The target was UPF0102 protein SAMN05421630_102409, from Actinomycetota: MAPQRGKTGDPRKALGRRGEELAAEHLREQGLVILSRNWRCGEGELDIVATDRKRLIVCEVKTRSGEGYGTPAESVTDDKAARIRRLATRWLIEFKVAWCPVRFDVVAVECVAEEKPRIRHFRGAF

The starting design was an 88-residue minibinder: MLEDVYEEVMKDFTEEEKRIGEEHLKLVKKELKKEDVENMDIKELMNIMFDIARKEQKENPDYEDALVLLLSSLSQYPSEKLLEAVRQ

Predicted structure:
């Protein structure tokens, strides 16, 4: 008799959520205030929206298990960057935040089995 | 010269998006006549553009996507060139 576990057993979803939790902790350690996580609207989703009290920081989180083949973790396609920029503007409008400078970051989280996660933070990546 | 900035950022917009952006431009120019544009920084300028867009969206909910596209494009325009354009 094997117990049925819920969706929490999906390794890919668990990895993604762990990566986002680790990125959020990293941003808090940097002194940032997290304003939104996984904010969605009709055009897409913003992973983390934060502030350093001077600007909005919109952070895309990339999580993987292992080192990979050296593909740059910090890259975002031009199309995705444009969409994220539009989403950030929509976020500011929805939350009635006065215009402020916006910085777009990537946080790459590498989770190697049985090892401490490694975080690389690319400020102003796009 | 602010007209030139809007024309540039809207070059690939649809006809309807351009119409909405031209309405935004007219309202911005009207508001800027009340301002000291020589001493205005980019934050003040973008706040004016943003506030006008919020008012337009409230009165015309269907404008939201066009105004988001416009404001995101304007916010990516070089700040010094945008300030120069409003001071002409």
């Amino acid at each position: 008799m094997a117990p049925q576990r819920g969706k929490t057993g999906d390794p890919r979803k668990a990895l993604g959520r762990r990566g986002e939790e680790l990125a959020a902790e990293h941003l808090r350690e940097q002194g940032l205030v997290i304003l939104s996580r996984n904010w969605r609207c009709g055009e897409g989703e913003l992973d983390i929206v934060a502030t350093d009290r001077k600007r909005l920081i919109v952070c895309e989180v990339k999580t993987r298990s292992g080192e990979g083949y050296g593909t740059p973790a910090e890259s975002v396609t031009d199309d995705k960057a444009a969409r994220i920029r539009r989403l950030a503007t929509r976020w500011l409008i929805e939350f009635k935040v006065a215009w402020c400078p916006v910085r777009f970051d990537v946080v790459a989280v590498e989770c190697v089995a049985e090892e401490k996660p490694r975080i690389r933070h690319f400020r102003g990546a796009f | 010269m602010l007209e030139d900035v809007y024309e540039e950022v809207m070059k690939d917009f649809t006809e309807e998006e351009k119409r909405i952006g031209e309405e935004h431009l007219k309202l911005v120019k009207k508001e800027l006549k009340k301002e000291d544009v020589e001493n205005m920084d980019i934050k003040e300028l973008m706040n004016i553009m943003f506030d006008i867009a919020r008012k337009e969206q409230k009165e015309n909910p269907d404008y939201e996507d066009a105004l988001v596209l416009l404001l995101s494009s304007l916010s990516q325009y070089p700040s010094e060139k945008l300030l120069e354009a409003v001071r002409q």

The site comprised a target helix, bearing R85, R86, T89, R90, L92 and I93, and the following loop, from K96 to P101. On binder helix 3, M46, N47 and F50 gathered around target W99, with F50 also reaching the target helix, while R54 met target K96 and V97. On binder helix 4, E64 and D65 formed salt bridges with target R90, and V68, L71, S72 and Q76 lay along the target helix.

All structures and binding effects described here were computed, not measured.

## Step 1: Positions 43 and 69

Introducing K43->W/L69->K gave a large improvement in predicted binding. Binder K43 had only grazed target W99, whereas the broad indole lay against W99, C100 and P101. Binder position 69 gave up a faint contact with target R86, and binder L71 gained one with target T89. Better loop coverage was a plausible cause, though neither edit was tested alone. The pair became the baseline.

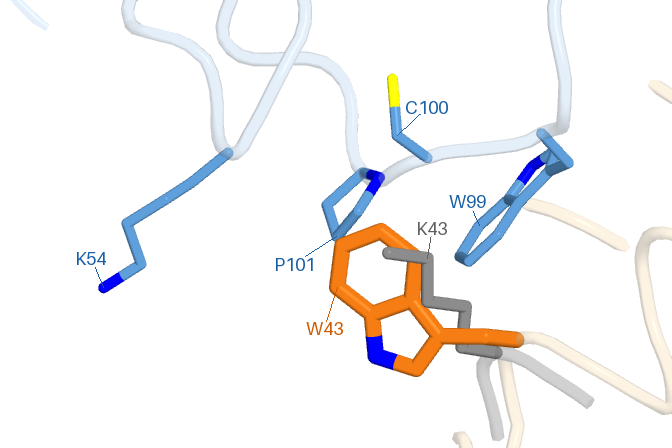
K43->W beside target K54, W99, C100 and P101, with the old side chain gray, the new one orange and target residues blue. Each close-up shows one of several predicted models, with close polar atoms joined by dashes; the discussion ignores those that don't recur across predictions.

## Step 2: Position 54

In terms of predicted binding, R54->Y made the binder far inferior to the baseline. The arginine had hydrogen-bonded to the backbone of target L92, I93 and V97 and rested against I93 and K96. Tyrosine held no lasting contact, and binder F50 and L71 both lost target I93. A rigid, neutral ring probably suited the carbonyls at this helix end less well than a flexible, positive side chain.

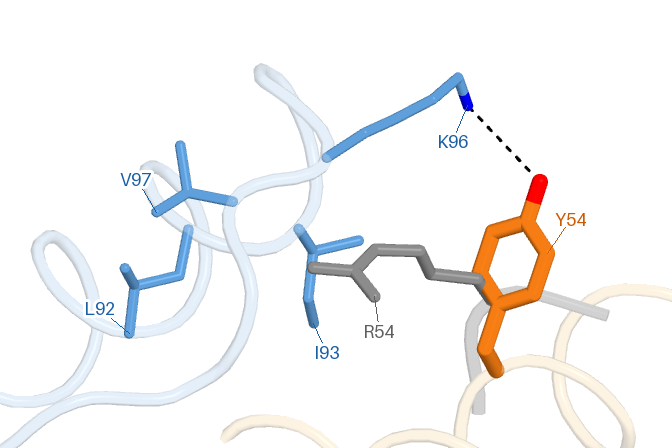
R54->Y with target L92, I93, K96 and V97.

## Step 3: Positions 54 and 71

Once R54->H/L71->I was in the sequence, computed affinity was much lower. The edits replaced the backbone-binding arginine and a leucine that had touched target T89 and I93. The variant could not be placed reliably, so its contacts offered no explanation.

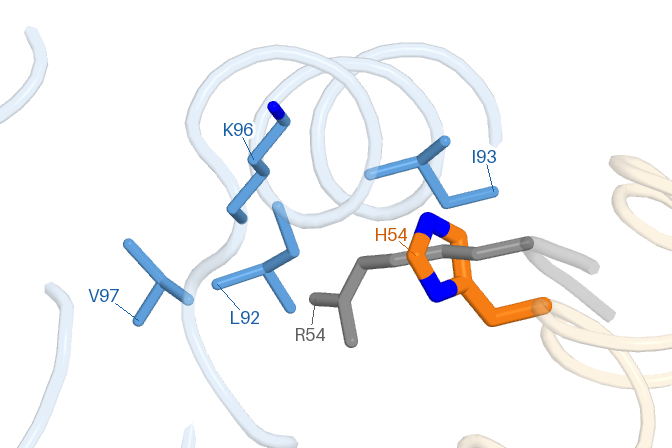
R54->H near target L92, I93, K96 and V97.

## Step 4: Positions 43 and 47

For the W43->F/N47->W variant, predicted affinity fell far below the baseline. Binder W43 had covered the target loop, and N47 had hydrogen-bonded to the backbone of target W99. No dependable binding geometry emerged, leaving crowding by the new tryptophan as conjecture.

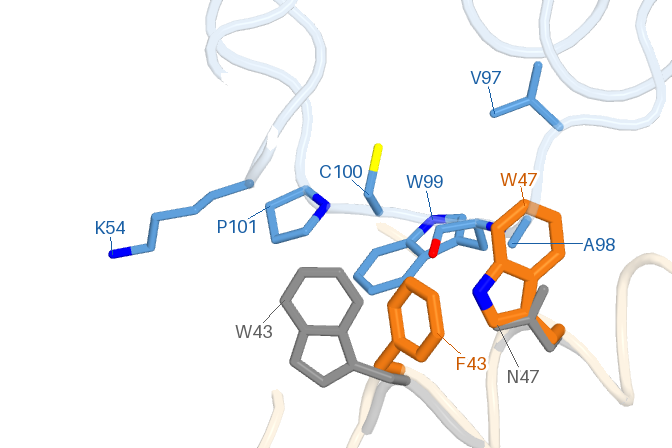
W43->F/N47->W laid onto the earlier design's pose, with target K54 and V97 through P101.

## Step 5: Position 71

Introducing L71->F brought a steep decline in modelled binding. The leucine on binder helix 4 had touched target T89 and I93; phenylalanine touched T89 and W99. Its binder neighbors shifted too: I42 lost target W99, W43 lost target C100, and F50 traded target T89 for A98. The larger ring seemed to disturb the fit, despite a new hydrogen bond from binder S72 to target T89.

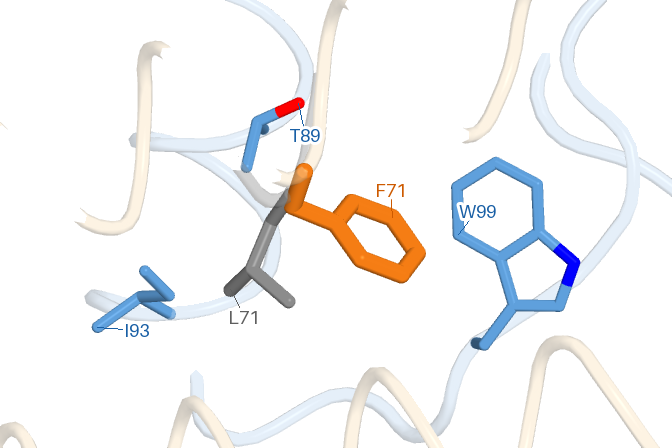
L71->F among target T89, I93 and W99.

## Step 6: Positions 42 and 68

As a binder, the I42->L/V68->Y variant was predicted to be far inferior to the baseline. Binder I42 had rested on target W99, and V68 had nestled among target R86, T89 and R90. Tyrosine may have been too large for that space, but the modelled complex was too uncertain to tell.

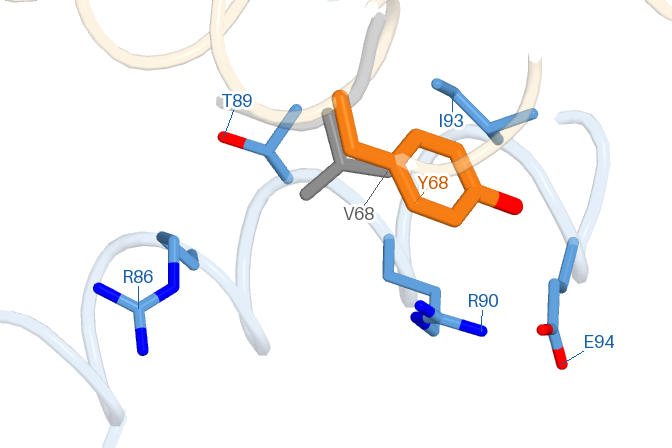
V68->Y with target R86, T89, R90, I93 and E94.

## Step 7: Position 43

Once W43->R was in place, expected affinity was higher. Arginine kept the contact with target W99, gave up C100 and P101, and hydrogen-bonded to the backbone of target K54. A long stem that could lie against the indole, ending in a polar tip, apparently outweighed broader loop coverage. This variant became the baseline.

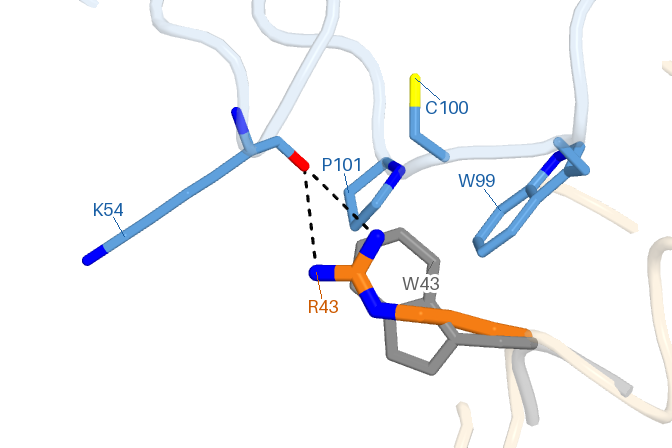
W43->R beside target K54, W99, C100 and P101.

## Step 8: Positions 68 and 72

For V68->W/S72->Q, computed affinity dropped sharply relative to the baseline. Both original side chains were small and sat against target R86. Added bulk may have held the helices apart, although there was no trustworthy pose to confirm it.

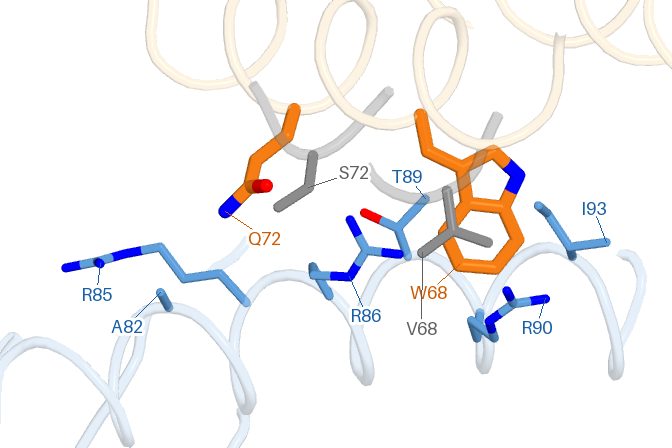
V68->W/S72->Q facing target A82, R85, R86, T89, R90 and I93.

## Step 9: Positions 47 and 50

Introducing N47->S/F50->I produced a decline in predicted binding. Serine preserved the hydrogen bond to the backbone of target W99 but not the packing against it. Isoleucine kept target L92 and I93 while losing T89 and W99, and binder Q76 lost a hydrogen bond to target R85. Together, the smaller side chains probably left W99 less well covered.

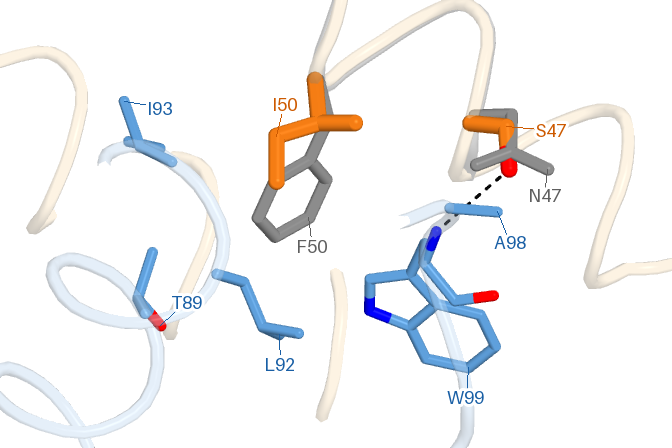
N47->S/F50->I with target T89, L92, I93, A98 and W99.

## Step 10: Positions 42 and 54

In modelled binding, I42->Y/R54->Y left the design far behind the baseline. Binder Y42 still met target W99, but Y54 retained only target K96, losing the backbone hydrogen bonds to L92 and I93. Since R54->Y alone had been costly in step 2, it was the likelier cause.

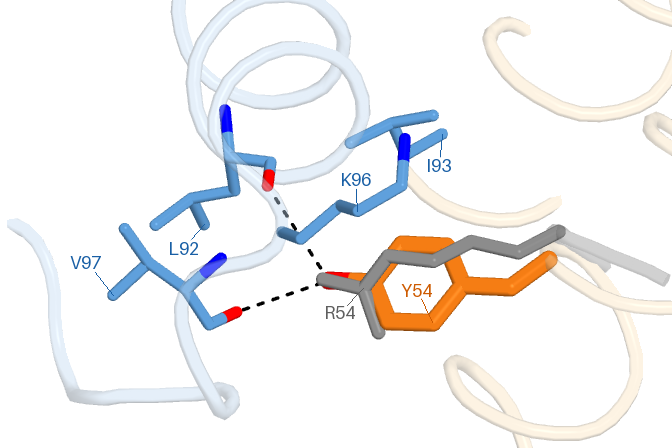
R54->Y beside target L92, I93, K96 and V97.

## Step 11: Positions 42 and 46

With I42->L/M46->V in the sequence, predicted affinity was much lower. Both positions still touched target W99. However, binder R43 lost its hold on target K54 and W99, and binder Q76 its hydrogen bond to target R85, suggesting that the altered shapes acted indirectly.

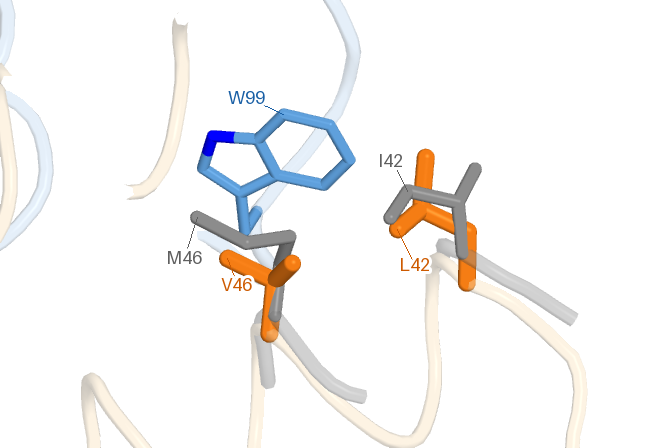
I42->L/M46->V around target W99.

## Step 12: Positions 54 and 72

For the R54->M/S72->Y variant, expected affinity fell steeply from the baseline. Methionine lacked the charge and hydrogen-bond donors that arginine had offered the target backbone, and tyrosine replaced a small residue beside target R86. Without a reliable placement, the cause stayed unresolved.

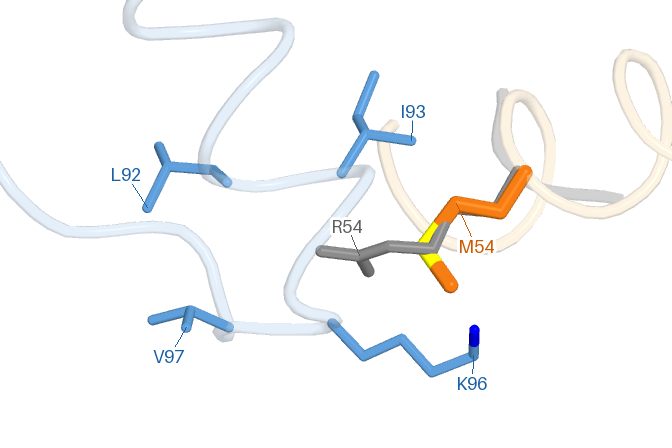
R54->M near target L92, I93, K96 and V97.

## Step 13: Positions 57 and 72

Introducing Q57->I/S72->D gave an improvement in computed binding. On binder helix 3, isoleucine settled against target I93, which glutamine had only brushed. On helix 4, aspartate touched target R85 as well as the R86 that serine had reached. Binder L71 lost target T89, and binder Q76 largely released target R85. Nonpolar packing and negative charge near the arginines could each have helped, though no new salt bridge appeared. Both edits entered the baseline.

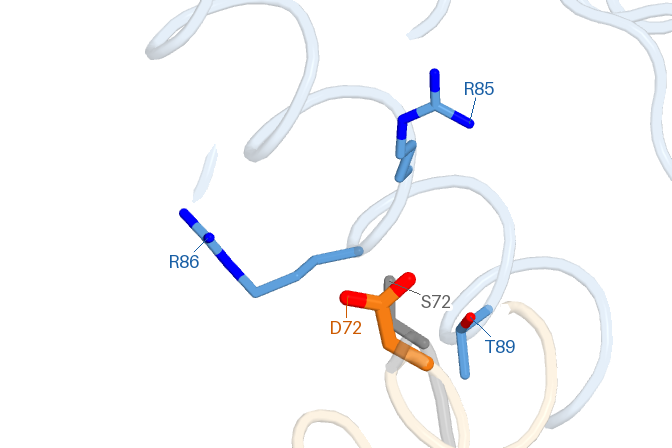
S72->D facing target R85, R86 and T89.

## Step 14: Positions 50 and 54

In terms of predicted binding, F50->Y/R54->K was about on par with the baseline. Tyrosine matched phenylalanine's contacts with target T89, L92, I93 and W99. The binder's new lysine touched only target I93 and made none of arginine's backbone hydrogen bonds, hinting that positive charge and flexibility mattered more than those bonds, unless tyrosine compensated. The edits were not carried forward.

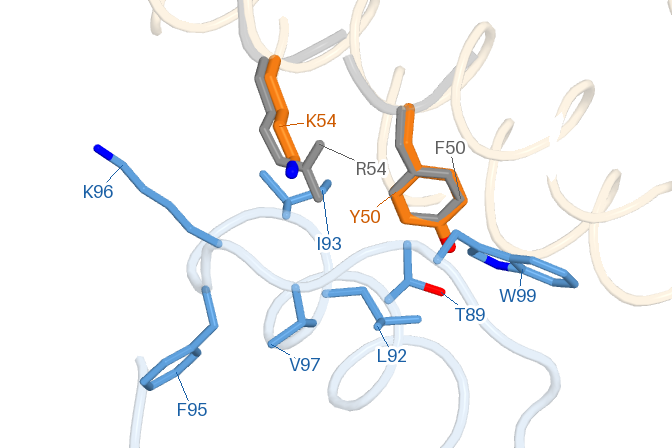
F50->Y/R54->K with target T89, L92, I93, F95, K96, V97 and W99.

## Step 15: Position 68

Once V68->S was present, modelled affinity was lower. Valine had contacted target R86, T89 and R90; serine reached only R90, although binder D72 picked up T89. Valine's methyl groups probably filled a space between the arginine stems that the smaller, polar serine could not.

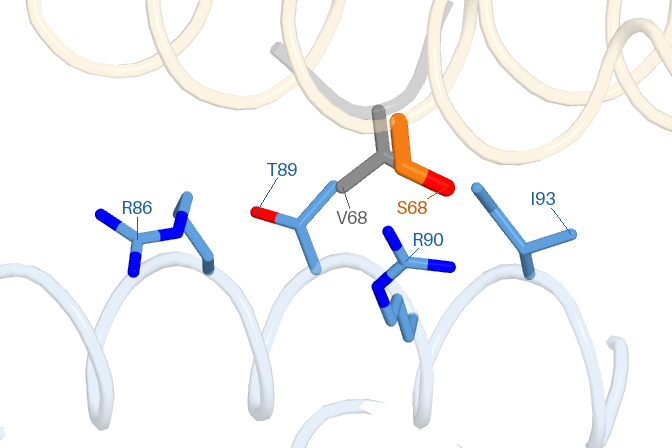
V68->S among target R86, T89, R90 and I93.

## Step 16: Positions 47 and 76

For N47->V/Q76->Y, predicted affinity fell far below the baseline. Valine, having no polar group, lost asparagine's hydrogen bond to target W99 and scarcely reached the loop. Tyrosine lay against target R85 and F104, where glutamine had only skimmed R85, but binder I42 and I57 lost target W99 and I93, respectively. The loosened hold on the loop may have outweighed the gains.

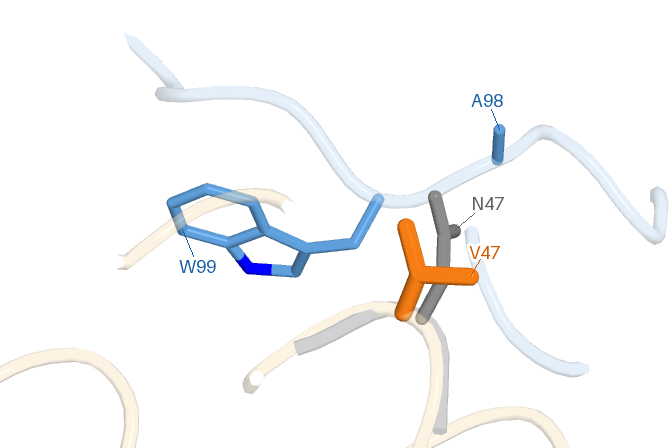
N47->V beside target A98 and W99.

## The best design and the target's preferences

The top-ranked design carried K43->R/Q57->I/L69->K/S72->D and was predicted to bind far better than the start, with a confidently modelled interface: MLEDVYEEVMKDFTEEEKRIGEEHLKLVKKELKKEDVENMDIRELMNIMFDIARKEIKENPDYEDALVKLLDSLSQYPSEKLLEAVRQ

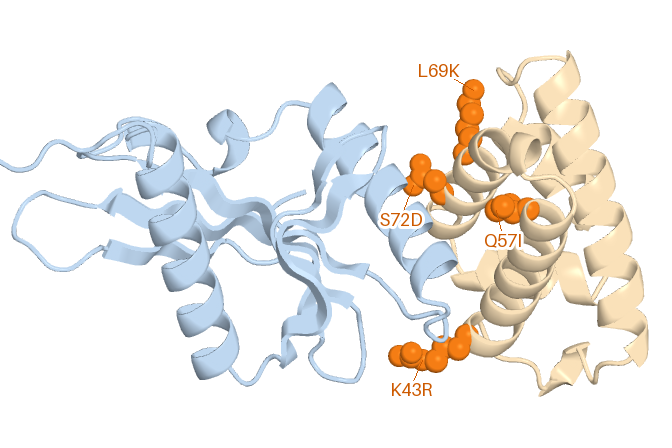
The whole final complex, with the target pale blue, the binder pale orange and side chains that differ from the start as orange spheres.

The predictions favored enclosing target W99 with nonpolar binder residues I42 and M46, an aromatic ring at 50, and R43 and N47 hydrogen-bonding to the target backbone. Near target I93, they favored a long, positive side chain at binder position 54 and aliphatic ones at 57 and 71. Along the target's arginine-rich helix, the best binder set a compact V68 among acidic E64, D65 and D72, though the acids' individual contributions were not isolated.

The clearest things to avoid in the binder were tyrosine at 54, phenylalanine at 71 and serine at 68. On the weaker evidence of paired edits, the predictions also disfavored large rings at 68, bulkier residues at 72, smaller ones at 46 or 50, and replacing N47.